# Side-chain swaps in a nanobody against mimivirus lectin L633

The starting design is a 123-residue nanobody set against the bulb-type lectin domain of putative lectin L633 from Acanthamoeba polyphaga mimivirus.

Target: EIVSNGDNVLQQQQSLINGDFAASIQLDGNLCISNTKNQSVLWCSNSAELGQAPYFLLLRSDGNMCIQDSHNNPTWCSGVIGGQSPWKATLQSDGDLCINDYLGQELWCATR

Starting design: EVQLVESGGGLVQPGGSLRLSCAASGFTLNPYGHIGWVRRAPGKGEELVARILIYNGLTYYADSVKGRFTISADISKNTAYLQMNSLRVEDTAVYYCARIAPGGPGGRLFDIWGQGTLVTVSS

Predicted structure:
Amino acid sequence: EIVSNGDNVLQQQQSLINGDFAASIQLDGNLCISNTKNQSVLWCSNSAELGQAPYFLLLRSDGNMCIQDSHNNPTWCSGVIGGQSPWKATLQSDGDLCINDYLGQELWCATR
Amino acid sequence: EVQLVESGGGLVQPGGSLRLSCAASGFTLNPYGHIGWVRRAPGKGEELVARILIYNGLTYYADSVKGRFTISADISKNTAYLQMNSLRVEDTAVYYCARIAPGGPGGRLFDIWGQGTLVTVSS
């Protein structure tokens, strides 16, 4: 997981992993969730080739999770508004990536 | 009632200019959303001509249109634009405005499409 008031960054080539699922930023800037056993892709952010490599994923202090390029320009954002600090982004055991606030309210999920 | 409505197409001579508009109806353009323009020419597939991230104005252009086309958005008017300058016969196509899905399973980049507007560049 990543947490808005702690380890809030997923670097290029790092992965969130839970069971058979991984979430990582591809070299082209696309954030994708895949099944590591069969390498199928469940979800992508559709942000490939915007901005300039390298990229990183930032869970902001306002709960909005964004992909940042090498110049700190956002190239994709979850669009989360609201909830209460801190937020966390968790790759769940079912392969969904979700943002929750400190009360556990689910504010955004990739595949829903 | 969720739709994108294009306007501004027509017949123009080579070297001319047109400005296409794309008005969103039934939903509000999201500042963190992306809008693109796609064209389909007779006998050719789809080409993503331009896309914009509304929030910060970050753009992408196909090589075939760089320096000639400019995409923009005005969130207060709920509208995106494509300014097309120095038009060439090869730019003749139906131009579609489309919202880029904010994510999804592979295969479909766009989740809301306009009806298209015809641009004909002919002497």

Residues are numbered sequentially along each chain, not by an antibody scheme. Every structure and every effect on binding here is computed, not measured.

The binder's CDR1 and CDR2 loops gather around target residues Pro74 to Cys77. Binder Tyr32, Leu53, Tyr55 and Leu58 rest against this stretch, while His34 and Asn56 hydrogen-bond to its backbone. Binder Arg51 reaches target Asn46 and Leu50, and CDR3 meets target Cys44, Asn46 and Trp76. This is the first working design.

## Arg51Thr/Pro105Leu

Is the effect of Arg51Thr/Pro105Leu on predicted affinity positive, negative, or null?

Prediction: Strongly negative, so the working design stands. Binder Arg51 hydrogen-bonds to the backbone of target Asn46 and leans on Leu50, a reach threonine probably cannot match. Binder Pro105 only grazes target Leu42 and Trp43. The new design cannot be placed reliably, so blaming the lost arginine remains an inference.

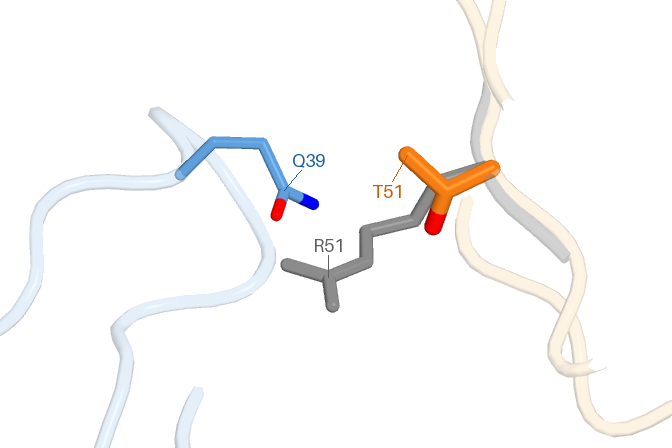
Arg51Thr near target Gln39, with the old binder overlaid on the new pose, the old side chain gray, the new orange and the target blue. Only one of the repeated predictions is pictured each time, with dashes for its possible hydrogen bonds; the description keeps to bonds found in a majority of the models.

## Tyr32Thr/Tyr55His

True or false: Tyr32Thr/Tyr55His is expected to bind less tightly than the working design.

Prediction: True, by a wide margin, and it is dropped. The binder's tyrosines cover target Cys77 and Pro74, respectively. Smaller side chains may cover these nonpolar residues poorly, but no dependable pose emerges to confirm it.

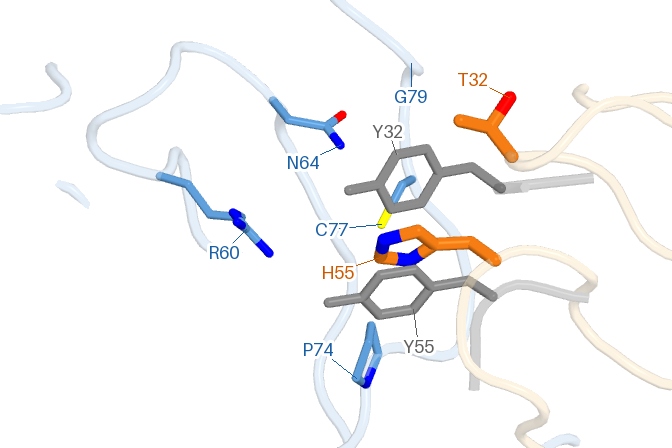
Tyr32Thr/Tyr55His with target Arg60, Asn64, Pro74, Cys77 and Gly79.

## His34Val/Arg51Leu

Would His34Val/Arg51Leu tighten or loosen the modelled grip?

Prediction: Loosen it greatly, so neither swap stays. Binder His34 and Arg51 bond to the target backbone at Thr75 and Asn46. Hydrocarbon side chains cannot form hydrogen bonds, a plausible cause, although the new design's placement is uncertain.

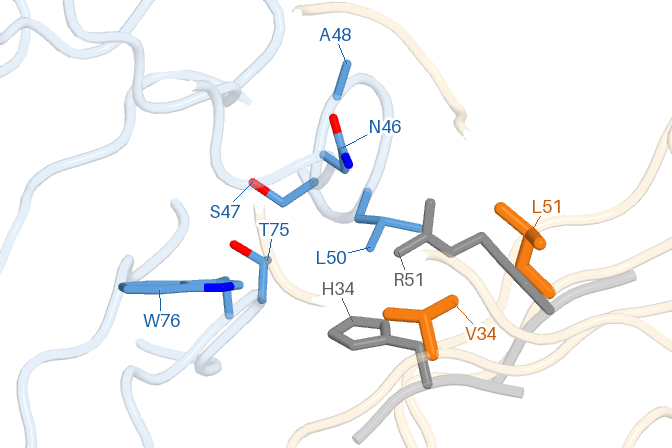
His34Val/Arg51Leu with target Asn46, Leu50, Thr75 and Trp76.

## His34Gln/Pro105Arg

Is the computed effect of His34Gln/Pro105Arg on affinity positive, negative, or null?

Prediction: Roughly null, leaving the working design unchanged. Binder Gln34 bonds to the target backbone at Asn46 instead of Thr75, and binder Arg51 shifts to target Ala48. Binder Arg105 reaches the backbone of target Thr111. The gains and losses seem to cancel.

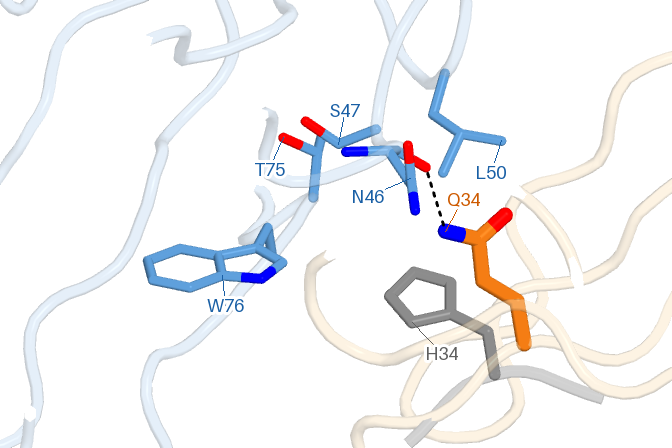
His34Gln with target Asn46, Leu50, Thr75 and Trp76.

## Ala101Arg/Arg108Ser

True or false: Ala101Arg/Arg108Ser weakens predicted binding.

Prediction: False; binding is about equal, and the pair is set aside. Binder residue 101 bonds to target Asn46 through its backbone, which arginine also supplies. Binder Ser108 gives up only a glancing touch on that same asparagine.

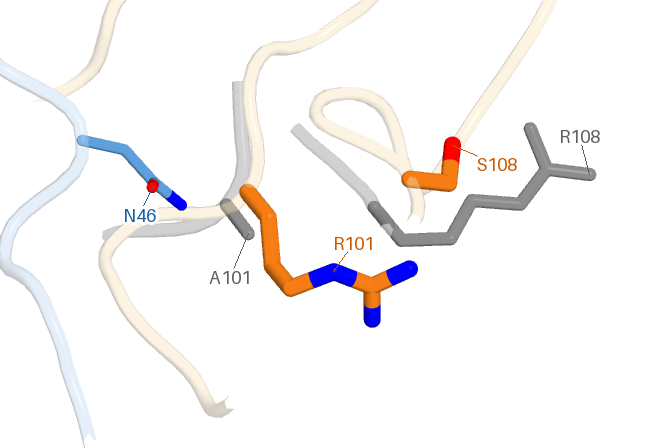
Ala101Arg/Arg108Ser with target Asn46.

## Ala101Arg/Pro105Arg

Would Ala101Arg/Pro105Arg tighten or loosen the predicted hold?

Prediction: Loosen it, so the working design stands. Binder Ala101 bonds to target Asn46 and binder Pro105 skims the surface, but their replacements yield no trustworthy pose. Each swap was tolerated with another partner, and the contacts do not explain why they fare worse together.

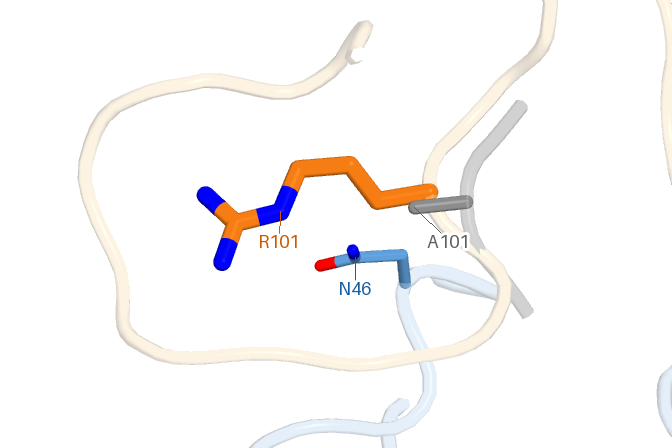
Ala101Arg with target Asn46.

## Leu53Phe/Tyr55Phe

Is the effect of Leu53Phe/Tyr55Phe on modelled affinity positive, negative, or null?

Prediction: Strongly positive, and this becomes the working design. Where binder Leu53 met only target Thr75, Phe53 spans Pro74, Thr75 and Trp76. Binder Phe55 stays against target Pro74 without the hydroxyl. Binder Tyr32 also gains target Asn64 and Gly79, and binder His34 gains target Trp76. A broad ring lying along the strand probably helps, though neither swap is tested alone.

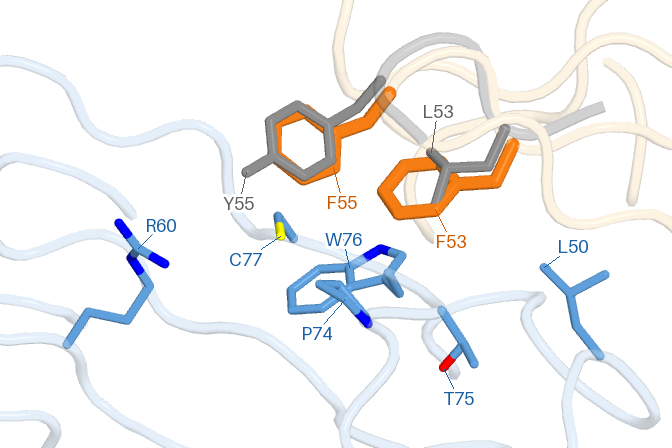
Leu53Phe/Tyr55Phe with target Leu50, Arg60 and Pro74 through Cys77.

## Pro102Asn/Pro105Arg

True or false: Pro102Asn/Pro105Arg is computed to bind less tightly than the working design.

Prediction: False; the two are about level, and the swaps are not adopted. Binder Pro102 bonds to target Trp76 through its backbone, whereas Asn102 uses its side chain to engage Trp76 and the Cys77 backbone. Binder Arg105 meets target Thr111. The added contacts bring no clear gain, perhaps because removing both prolines makes the loop floppier.

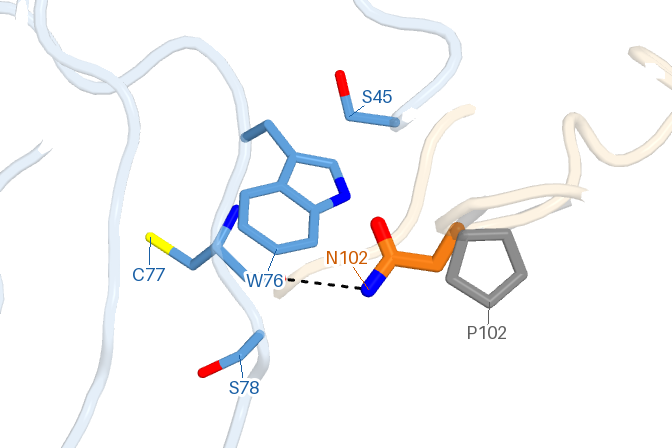
Pro102Asn with target Ser45, Trp76, Cys77 and Ser78.

## His34Gln/Pro102Asn

Would His34Gln/Pro102Asn tighten or loosen the expected grip?

Prediction: Neither, likely, so nothing carries forward. Binder Asn102 again bonds to target Trp76 and Cys77. Binder Gln34, however, trades histidine's contacts with target Thr75 and Trp76 for the Asn46 backbone, which may offset any benefit.

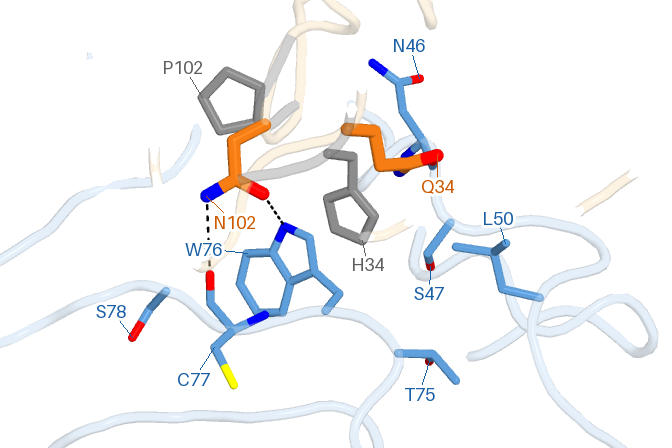
His34Gln/Pro102Asn with target Asn46, Thr75, Trp76 and Cys77.

## Ile54Leu/Pro102Asn

Does Ile54Leu/Pro102Asn have a positive, negative, or null effect on predicted affinity?

Prediction: Positive, and both swaps join the working design. Binder Asn102 keeps proline's backbone bond to target Trp76, while its amide, both a donor and an acceptor, adds bonds to Trp76 and the Cys77 backbone. Binder Phe53 extends to target Cys77, and binder Gly103 pairs with target Ser45. Binder residue 54 makes no lasting contact before or after, so any contribution is presumably indirect; the credit belongs to the pair.

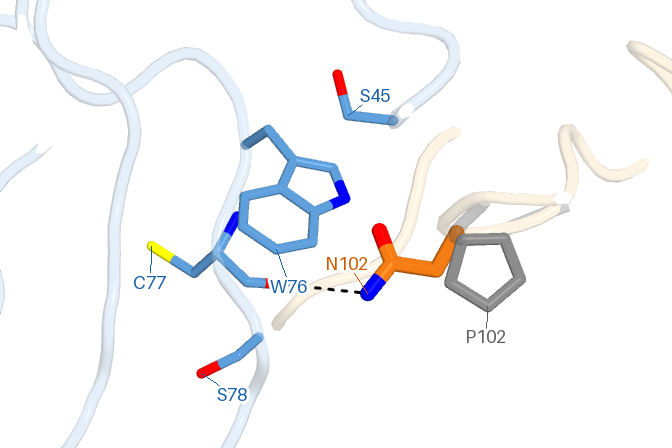
Pro102Asn beside target Ser45 and Trp76 through Ser78.

## Asn56Tyr/Asn102Asp

True or false: Asn56Tyr/Asn102Asp lowers modelled affinity.

Prediction: True, sharply, and the design is discarded. Binder Asp102 retains only the backbone bond to target Trp76, plausibly because its charged side chain cannot donate a hydrogen bond. Binder Tyr56 exchanges a bond to the target's Pro74 backbone for one to Arg60. It now lies against target Pro74, which binder Phe55 no longer does. Either swap could be costly.

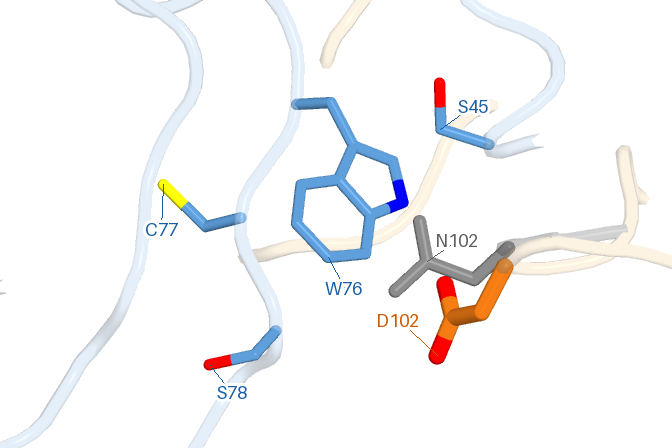
Asn102Asp with target Ser45, Trp76, Cys77 and Ser78.

## Phe53Tyr/Asn102Tyr

Would Phe53Tyr/Asn102Tyr tighten or loosen the computed grip?

Prediction: Loosen it considerably, so the working design stays. Both tyrosines bond to the backbone of target Cys77, and binder Tyr102 also reaches target Ser78. Yet the side-chain bond to target Trp76 disappears, and binder Tyr32, His34 and Leu58 each lose some packing. The extra bulk may unsettle its neighbours.

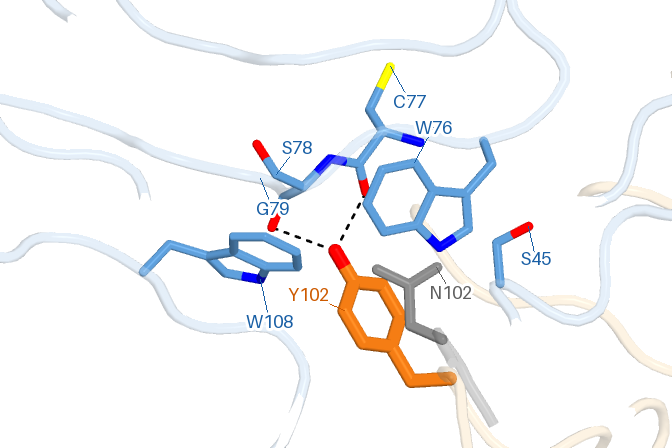
Asn102Tyr with target Ser45, Trp76 through Gly79, and Trp108.

## His34Gln/Asn102Pro

Is the expected effect of His34Gln/Asn102Pro on affinity positive, negative, or null?

Prediction: Negative, and neither swap is kept. Restoring binder Pro102 removes the side-chain bonds to target Trp76 and Cys77, while binder Gln34 leaves target Thr75 and Trp76 for Asn46. Both withdraw from the same strand, which probably accounts for the loss.

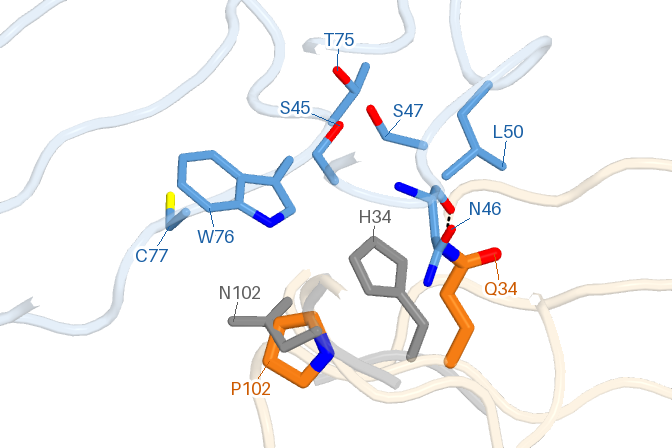
His34Gln/Asn102Pro with target Asn46, Thr75, Trp76 and Cys77.

## His34Gln/Phe53Tyr

True or false: His34Gln/Phe53Tyr is predicted to bind less tightly than the working design.

Prediction: True, far less tightly, so it is dropped. Binder Gln34 again turns to target Asn46, and binder Tyr53 replaces packing against target Cys77 with a bond to its backbone. Both designs containing Tyr53 fall steeply, suggesting that its hydroxyl costs more to bury than the bond repays, though neither isolates it.

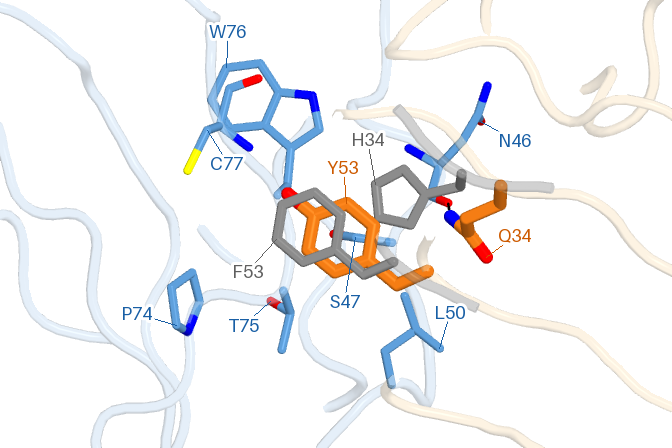
His34Gln/Phe53Tyr with target Asn46, Leu50 and Pro74 through Cys77.

## Pro105Arg/Gly106Pro

Would Pro105Arg/Gly106Pro tighten or loosen the modelled hold?

Prediction: Tighten it slightly, and both swaps are kept. Binder Pro106 settles against target Val41, where glycine had no stable contact, while binder Arg105 merely brushes target Leu42, much as proline did. Moving the proline along may preserve loop stiffness while adding a small nonpolar contact.

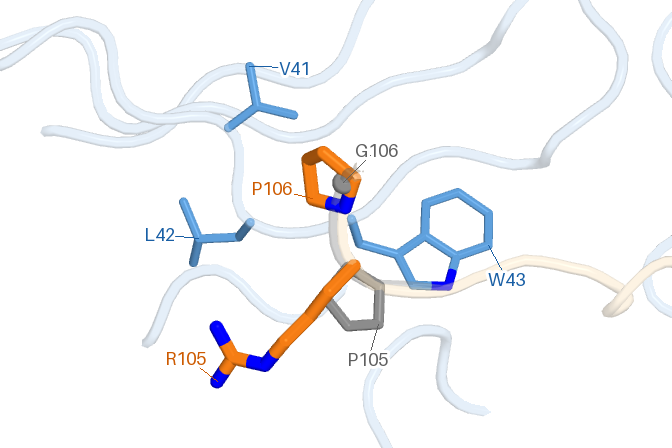
Pro105Arg/Gly106Pro with target Val41, Leu42 and Trp43.

## The resulting design

The best design overall carries Leu53Phe/Ile54Leu/Tyr55Phe/Pro102Asn/Pro105Arg/Gly106Pro. It is predicted to bind far better than the start, with a confidently modelled interface.

Final sequence: EVQLVESGGGLVQPGGSLRLSCAASGFTLNPYGHIGWVRRAPGKGEELVARIFLFNGLTYYADSVKGRFTISADISKNTAYLQMNSLRVEDTAVYYCARIANGGRPGRLFDIWGQGTLVTVSS

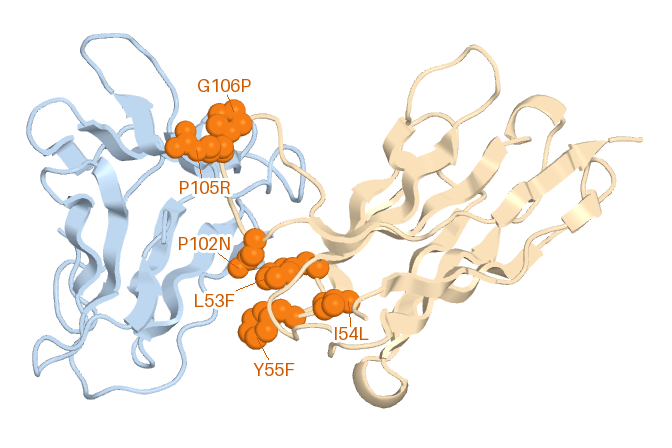
The whole final complex, with the target pale blue, the binder pale orange and side chains that differ from the start as orange spheres.

## What does this target want from a binder?

The predictions favor close coverage of target Pro74 to Cys77. On the binder, that means phenylalanines at 53 and 55 and tyrosine at 32 for packing, with His34, Asn56 and Asn102 supplying hydrogen bonds to the exposed backbone. Asn102 comes out ahead of proline when introduced alongside Leu54.

They also favor holding target Cys44 to Asn46 with the binder's long, polar Arg51 and its CDR3 backbone. Binder Pro106, paired with Arg105, offers a slight further gain near target Val41.

The predictions disfavor designs with short or nonpolar replacements for binder Arg51, valine at 34, smaller residues at 32 and 55, tyrosine at 53 or 56, aspartate or tyrosine at 102, or arginines at both 101 and 105. Because the swaps come in pairs, each single-position preference is an inference, and a new hydrogen bond is no guarantee of better predicted binding.